# Reading a nanobody interface on a DUF2750 domain, mutation by mutation

A tryptophan is the landmark of this site. It sits in a loop of the target, beside two aspartates and two glycines, with strands and a helix close by. The target is a DUF2750 domain-containing protein from Salinisphaeraceae, and the binder is a nanobody. Structures and effects alike are computed from modelled interfaces; none has been tested by experiment.

Target sequence: MDDTENANTRAERFLREAADNQQVWGLTDGDGWAVCGDDDITTVVLWSQRPEAEAALPRFPGYATAAIEFVTLVEAILPALARHGVWVGANLTPELAGLDLDPEELRAALQDSRS

Starting nanobody: QVQLQESGGGLVQAGGSLRLSCAASGNISSLVIMGWYRQAPGKERELVASILLSGRPTYADSVKGRFTISRDNAKNTVYLQMNSLKPEDTAVYYCAADDRLLFDLDLSNPSTVRYWGQGTQVTVSS

Numbering runs sequentially along each chain. On the target, Asp29, Asp31 and Trp33 belong to the acidic loop, Val35 and Thr42 to strands, and Arg83 and His84 to a helix. The nanobody meets them with its three variable loops, CDR1 to CDR3. Each mutant is built on the incumbent, the best design so far, and replaces it only if it scores above it.

## 1. p.Ser30Asn

This CDR1 mutation is predicted to be beneficial, and the mutant becomes the incumbent. Binder Ser30 hydrogen-bonds to target Thr42 and rests against it. Asn30 keeps both contacts, and its side chain adds a hydrogen bond to the backbone of target Asp38. The likely reason is that the longer, polar amide reaches one more partner.

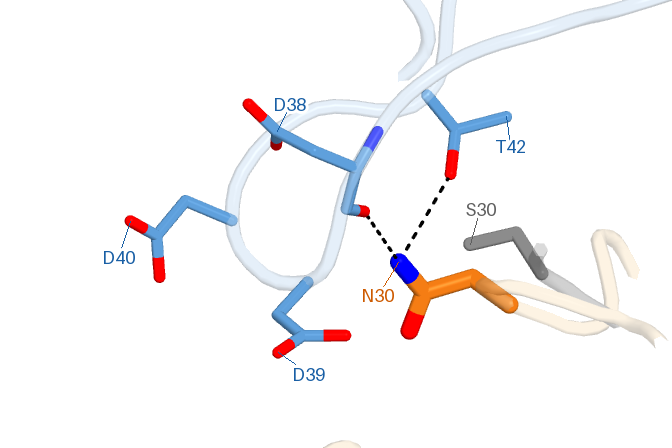
Binder p.Ser30Asn near target Asp38, Asp39, Asp40 and Thr42, with the old side chain gray, the new one orange and the target blue. Each close-up shows one of several predicted models, with close polar atoms joined by dashes; the text goes by what most predictions agree on, which may be fewer bonds.

## 2. p.Leu52Asn + p.Arg56Ser + p.Leu105Val

Together these mutations are predicted to be deleterious, so the incumbent stays. In CDR2, Asn52 still touches target His84 and gains hydrogen bonds to it and to the backbone of Arg83, while Ser56 makes only slight contact with Arg83. In CDR3, Val105 drops Leu105's contact with target Ala80 and its backbone hydrogen bond to His84. Unmutated Ser54 also loses its contacts with His84. The shorter side chains at 56 and 105 may cover the helix less well.

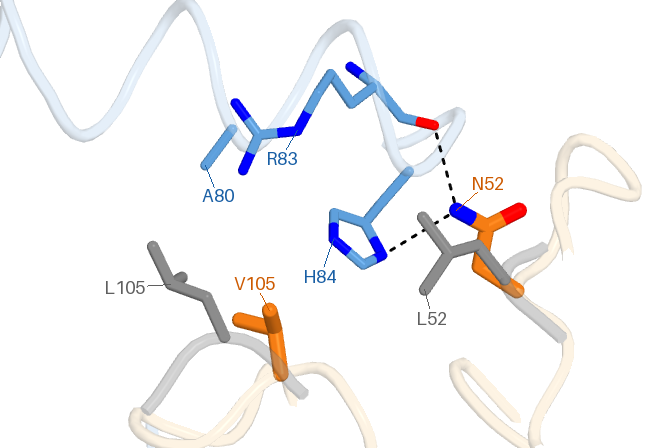
Binder p.Leu52Asn and p.Leu105Val beside target Ala80, Arg83 and His84.

## 3. p.Leu102Phe + p.Phe103Leu + p.Arg114Gln

This CDR3 mutant scores far below the incumbent, which is retained. The model finds no dependable placement for it, so there are no new contacts to read. At stake are Phe103's packing along the target loop from Gly30 to Trp33, and Arg114's salt bridge with Asp29 and hydrogen bond to Tyr63. Leu102 contributes little. Glutamine carries no charge to answer Asp29, which may be part of the problem.

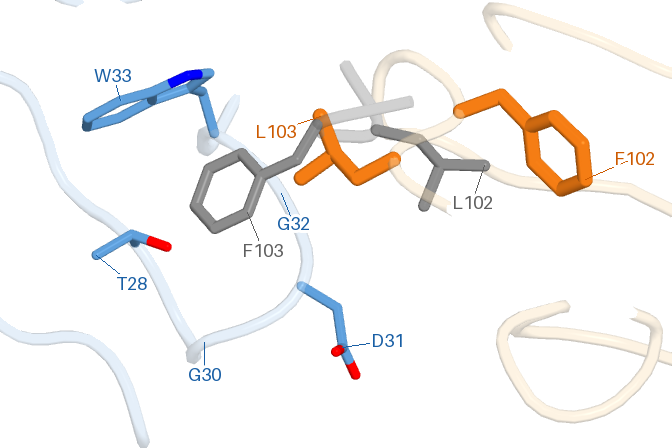
Binder p.Phe103Leu and p.Leu102Phe, laid onto the earlier design's pose, with target Thr28, Gly30, Asp31, Gly32 and Trp33.

## 4. p.Leu102Thr

Alone, this CDR3 mutation is predicted to be strongly deleterious, and the incumbent is unchanged. Leu102 only grazes target Asp31 and Gly32, yet with Thr102 the model no longer commits to a binding arrangement. So light a contact does not explain so large a drop.

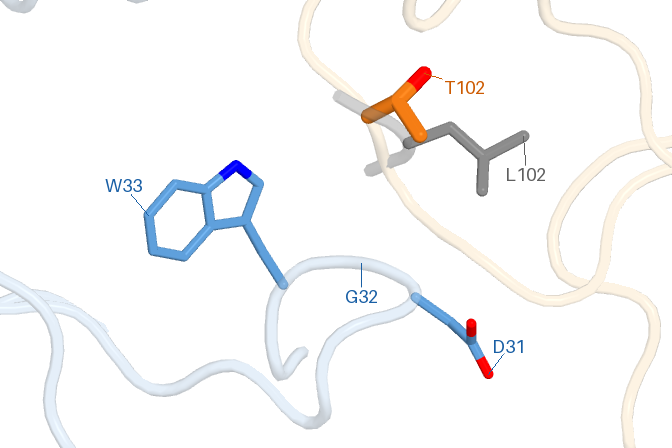
Binder p.Leu102Thr near target Asp31, Gly32 and Trp33.

## 5. p.Leu53Lys + p.Arg56Tyr + p.Leu105Tyr

The combination is predicted to be strongly beneficial and becomes the new incumbent. In CDR2, Leu53 rests on target Thr42; Lys53 instead lies along Asp39, Asp40 and Ile41, its side chain hydrogen-bonding to the backbone of Asp38. Arg56 sits near target Arg83, a like charge, whereas Tyr56 packs against His84. In CDR3, Tyr105 spans Ala80, Leu81 and His84, though Leu105's backbone hydrogen bond to His84 is gone. Asn30 also loses its bond to Thr42. Better-matched charge probably helps, but the three mutations cannot be ranked.

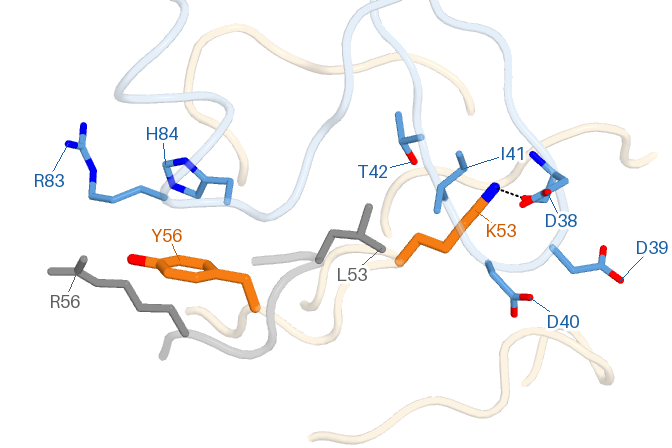
Binder p.Leu53Lys and p.Arg56Tyr with target Asp38, Asp39, Asp40, Ile41, Thr42, Arg83 and His84.

## 6. p.Val32Leu + p.Arg100Phe + p.Leu102Phe

Far below the incumbent is where this mutant scores, and it is dropped. Its predicted pose is too uncertain to interpret. In the incumbent, CDR1 Val32 packs on target Thr42, and CDR3 Leu102 on Asp31. Arg100 forms salt bridges with Asp29 and Asp31 and lies against Tyr63. Phenylalanine at 100 cannot form those charge pairs, a plausible contributor to the loss.

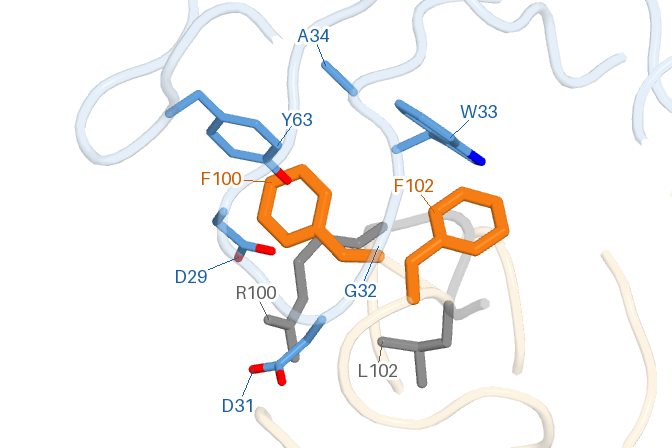
Binder p.Arg100Phe and p.Leu102Phe, laid onto the earlier pose, near target Asp29, Asp31, Gly32, Trp33, Ala34 and Tyr63.

## 7. p.Ser54Ala + p.Leu101Gly + p.Phe103Leu

This mutant is predicted to be strongly deleterious; the incumbent holds. No trustworthy interface emerges from the model. Ser54 had hydrogen-bonded to the backbone of target His84, Leu101 had packed on Val35 and Val86, and Phe103 had covered Asp31, Gly32 and Trp33. All three replacements are smaller or less polar, so lost contact is a reasonable suspicion, with no way to divide the blame.

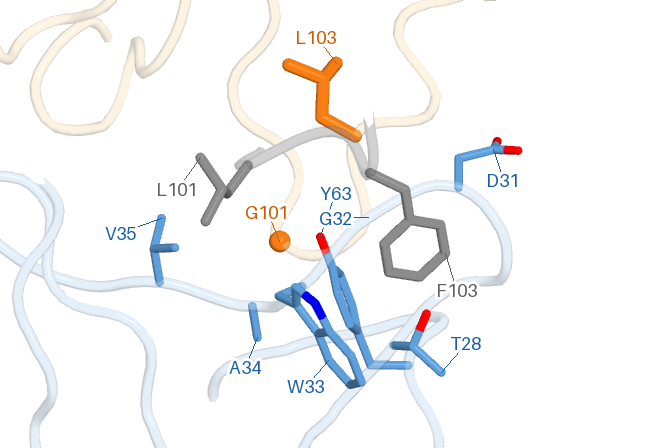
Binder p.Phe103Leu and p.Leu101Gly, laid onto the earlier pose, with target Thr28, Asp31, Gly32, Trp33, Ala34, Val35 and Tyr63.

## 8. p.Tyr56Val + p.Leu102Phe + p.Phe103Leu

Again the score falls far below the incumbent, which stays in place. The modelled complex is not settled enough to show what the new residues do. Two aromatic side chains are removed: Tyr56, which packs on target His84, and Phe103, which packs on Asp31, Gly32 and Trp33. The phenylalanine introduced at 102 evidently does not compensate for them in the prediction.

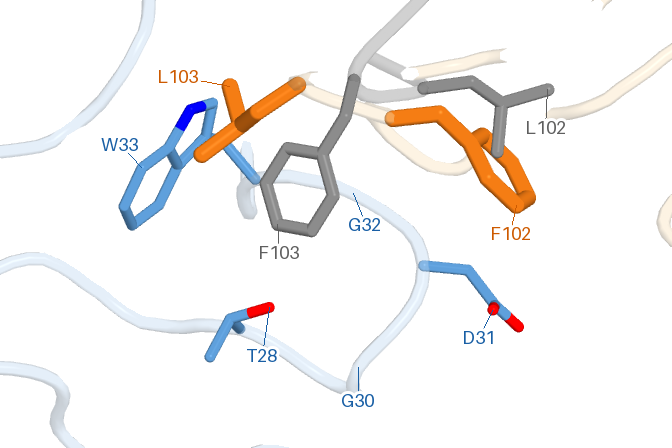
Binder p.Phe103Leu and p.Leu102Phe, laid onto the earlier pose, beside target Thr28, Gly30, Asp31, Gly32 and Trp33.

## 9. p.Val32Ile + p.Leu52Met + p.Thr112Tyr

These mutations are jointly predicted to be strongly deleterious, and the incumbent remains. Yet most contacts survive: Ile32 touches target Val35 as well as Thr42, Met52 stays on His84, and Tyr112 stays on Asp31. The visible losses are Lys53's packing on Asp40 and a hydrogen bond from framework residue Asn73 to the backbone of Asp39. They seem too modest to account for the size of the fall.

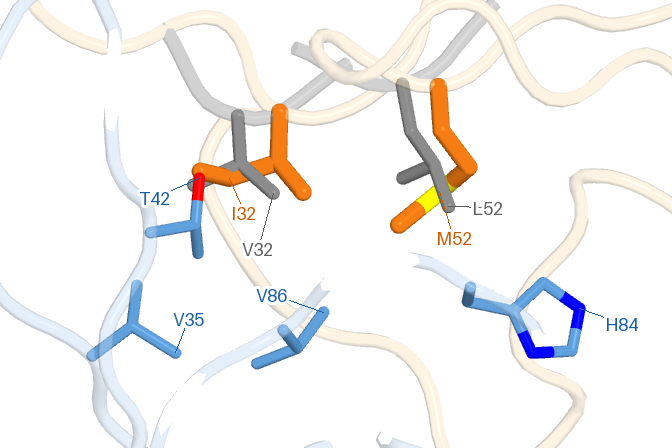
Binder p.Val32Ile and p.Leu52Met near target Val35, Thr42, His84 and Val86.

## 10. p.Val32Ile + p.Tyr56Val + p.Leu101Tyr

This mutant, too, scores far below the incumbent and is not carried forward. Tyr101 gains a broad set of target contacts, including Trp33, Leu81 and a hydrogen bond to His84, and Ile32 keeps Thr42. Val56, however, gives up Tyr56's packing on His84, and Lys53 loses Asp40. More contacts do not mean a better prediction here, and the contacts leave the result largely unexplained.

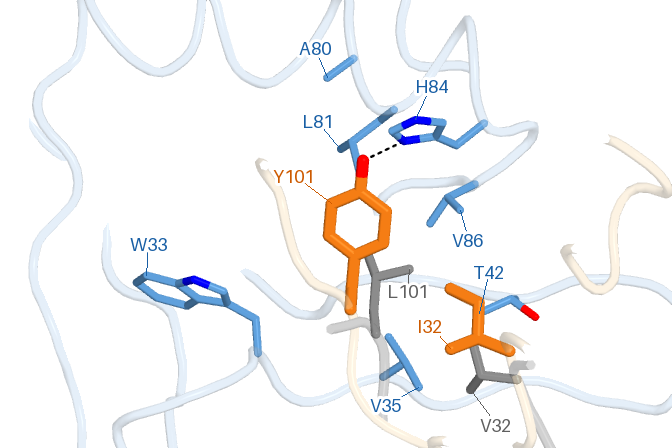
Binder p.Leu101Tyr and p.Val32Ile with target Trp33, Val35, Thr42, Ala80, Leu81, His84 and Val86.

## 11. p.Leu52Asn + p.Leu102Val + p.Tyr105Phe

Predicted to be strongly deleterious, this mutant leaves the incumbent standing. Its placement on the target is unresolved. Leu52 had packed on target His84, Leu102 on Asp31, and Tyr105 on Ala80, Leu81 and His84. Putting polar asparagine in place of leucine at 52 may weaken the packing, but the three effects cannot be separated.

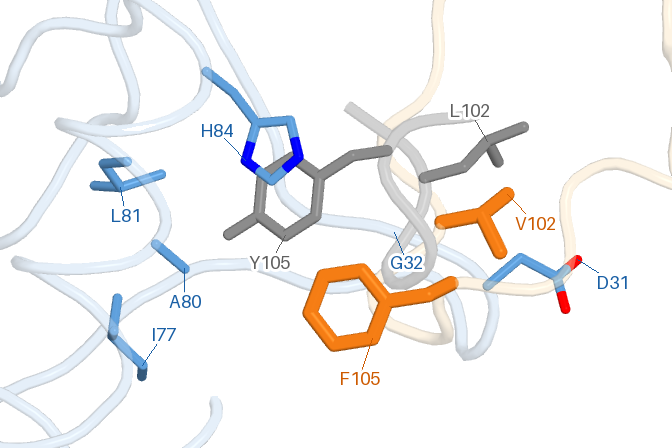
Binder p.Tyr105Phe and p.Leu102Val, laid onto the earlier pose, near target Asp31, Gly32, Ile77, Ala80, Leu81 and His84.

## 12. p.Ser54Glu + p.Asp99His + p.Leu101Lys

The score drops far below the incumbent, which is kept. The model offers no firm binding mode. Ser54 had bonded to the backbone of target His84, and Leu101 had packed on Val35 and Val86; Asp99 had little contact to lose. A charged lysine is an unlikely match for two valines, though the other mutations may matter as well.

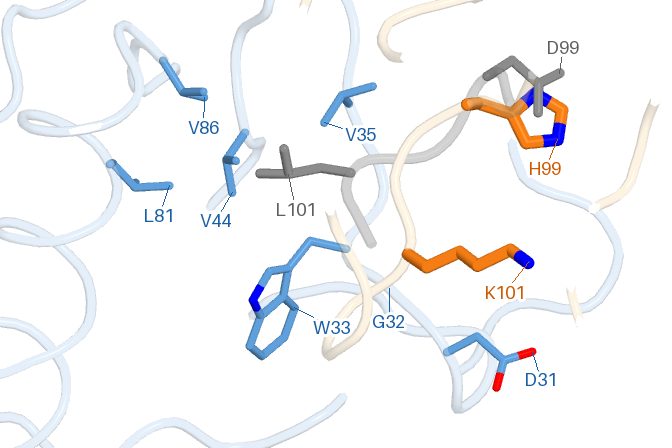
Binder p.Leu101Lys and p.Asp99His, laid onto the earlier pose, with target Asp31, Gly32, Trp33, Val35, Val44, Leu81 and Val86.

## 13. p.Phe103Tyr

This single CDR3 mutation is predicted to be neutral, so the incumbent does not change. Tyr103 keeps the packing on target Asp31, Gly32 and Trp33 and the backbone pairing with Asp31. It also touches Gly30 and hydrogen-bonds to Thr28. Retaining an aromatic ring probably preserves the contact surface, while the extra bond brings no clear predicted gain.

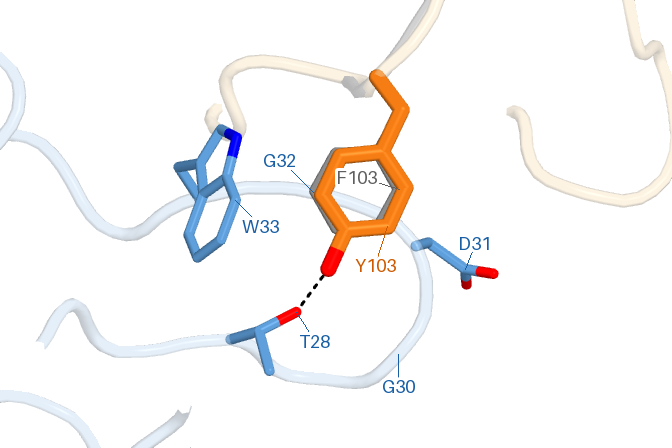
Binder p.Phe103Tyr beside target Thr28, Gly30, Asp31, Gly32 and Trp33.

## 14. p.Ser54His + p.Arg100Trp + p.Leu101Phe

Jointly, these mutations are predicted to be strongly deleterious, and the incumbent is kept. The model cannot place the mutant with any assurance. Arg100's salt bridges with target Asp29 and Asp31 are the most obvious contacts at risk, since tryptophan is uncharged. Ser54 and Leu101 change too, so this remains a partial explanation.

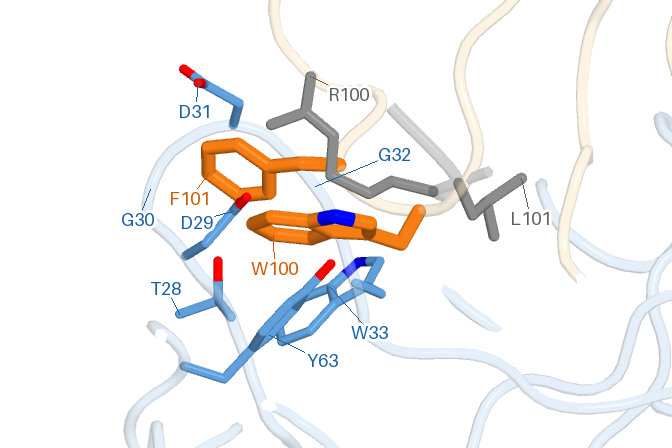
Binder p.Leu101Phe and p.Arg100Trp, laid onto the earlier pose, near target Thr28, Asp29, Gly30, Asp31, Gly32, Trp33 and Tyr63.

## 15. p.Leu52Val + p.Ser54His + p.Tyr56His

This CDR2 mutant scores far below the incumbent and goes no further. Val52 shifts from target His84 to Val86. His54 moves onto Asp39, Asp40 and Ile41, while Lys53 loses its side-chain bond to the Asp38 backbone and its packing on Asp39. His56 gains hydrogen bonds around Arg83, His84 and Gly85. Perhaps the bulkier His54 crowds Lys53 out of its favorable acidic surroundings.

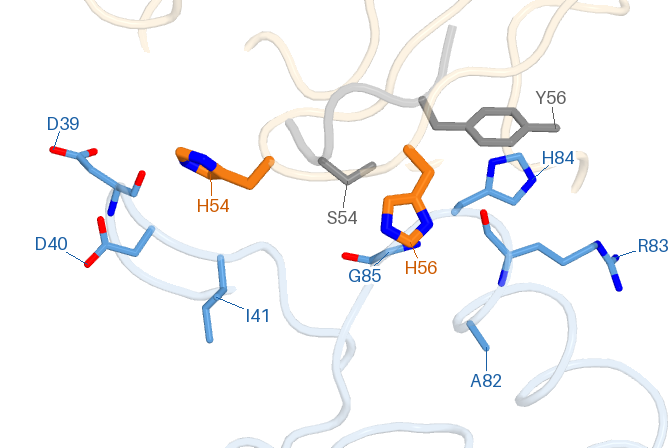
Binder p.Ser54His and p.Tyr56His with target Asp39, Asp40, Ile41, Ala82, Arg83, His84 and Gly85.

## 16. p.Leu101Lys

On its own, this CDR3 mutation is predicted to be strongly deleterious; the incumbent stays. Leu101 packs on target Val35 and Val86 and pairs backbone to backbone with Trp33. With Lys101, the model yields no reliable interface. The likely reason is that a charged side chain suits this hydrophobic patch poorly.

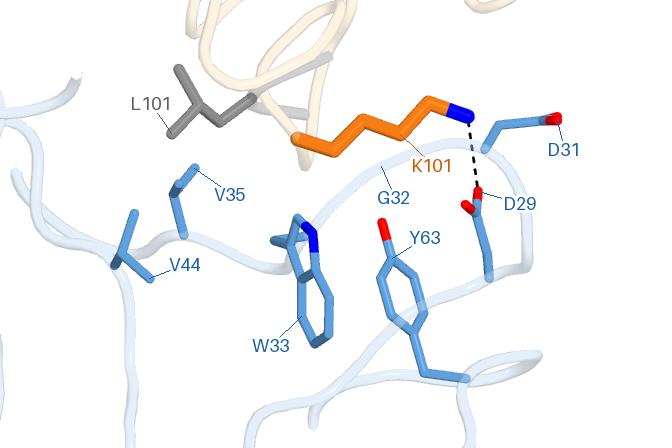
Binder p.Leu101Lys near target Asp29, Asp31, Gly32, Trp33, Val35, Val44 and Tyr63.

## 17. p.Val32Ser + p.Lys53Leu + p.Ser54Arg

Once more the prediction is strongly deleterious, and the incumbent is retained. The binding pose is left undefined. Val32 had packed on target Thr42, Ser54 had bonded to the His84 backbone, and Lys53 had lain along Asp39, Asp40 and Ile41. Leucine at 53 removes a positive charge from beside those aspartates, which may contribute.

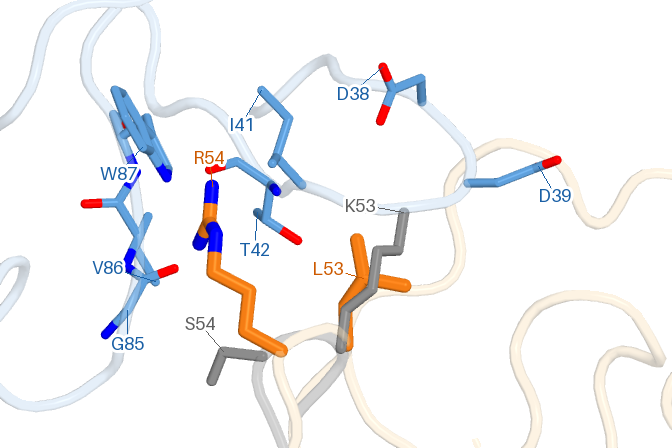
Binder p.Ser54Arg and p.Lys53Leu, laid onto the earlier pose, with target Asp38, Asp39, Ile41, Thr42, Gly85, Val86 and Trp87.

## 18. p.Leu102Thr + p.Phe103Tyr + p.Asp106Thr

This CDR3 combination is predicted to be beneficial and becomes the incumbent. Tyr103 again bonds to target Thr28 and packs on Asp31, Gly32 and Trp33. Thr102 touches the loop only lightly, and residue 106 has no steady target contact before or after. Meanwhile Arg100 loses its salt bridge with Asp31, and Leu101 loses its backbone pairing with Trp33. The contacts do not explain the gain, and p.Phe103Tyr alone was neutral, so the credit stays with the combination.

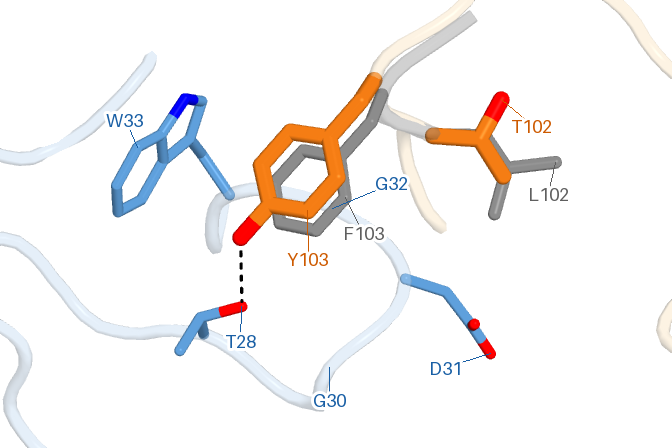
Binder p.Phe103Tyr and p.Leu102Thr near target Thr28, Gly30, Asp31, Gly32 and Trp33.

## The final design

The last mutant is the best overall and is predicted to be far better than the start. It carries p.Ser30Asn, p.Leu53Lys, p.Arg56Tyr, p.Leu102Thr, p.Phe103Tyr, p.Leu105Tyr and p.Asp106Thr.

Final nanobody: QVQLQESGGGLVQAGGSLRLSCAASGNISNLVIMGWYRQAPGKERELVASILKSGYPTYADSVKGRFTISRDNAKNTVYLQMNSLKPEDTAVYYCAADDRLTYDYTLSNPSTVRYWGQGTQVTVSS

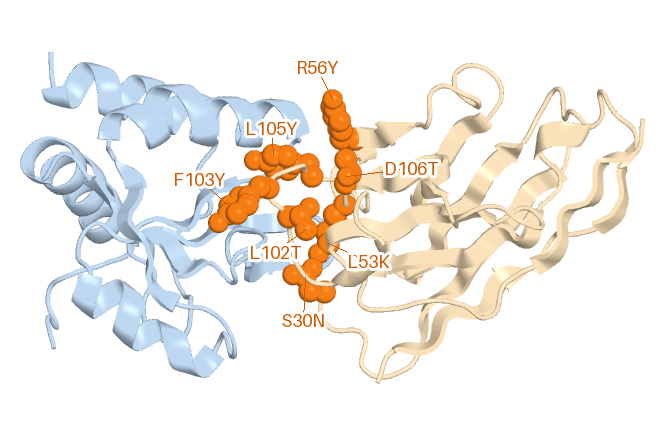
The whole final complex, with the target pale blue, the binder pale orange and the side chains that differ from the start as orange spheres.

## What this target wants from a binder

Against the acidic loop, the predictions favor an aromatic residue at binder position 103, where phenylalanine and tyrosine score alike, and arginine at 100 to pair with target Asp29. Leucine at 103, and phenylalanine or tryptophan at 100, appear only in failing combinations. Position 101 favors leucine against target Val35; lysine there is the clearest single mutation to avoid.

Around target Asp38 to Ile41, the predictions favor lysine at 53. Toward the helix they favor tyrosine at 56 and 105, leucine at 52 and small, polar serine at 54. These preferences are less certain, because every alternative was tested alongside other mutations. The same doubt covers valine at 32, beside Thr42.

Asparagine at 30 helped on its own, though it has no listed contact in the final model. Position 102 depends on context: threonine failed alone in an early design but belongs to the best one. The predictions therefore favor retesting such residues as the surroundings change, and judging a mutation by more than the number of contacts it gains.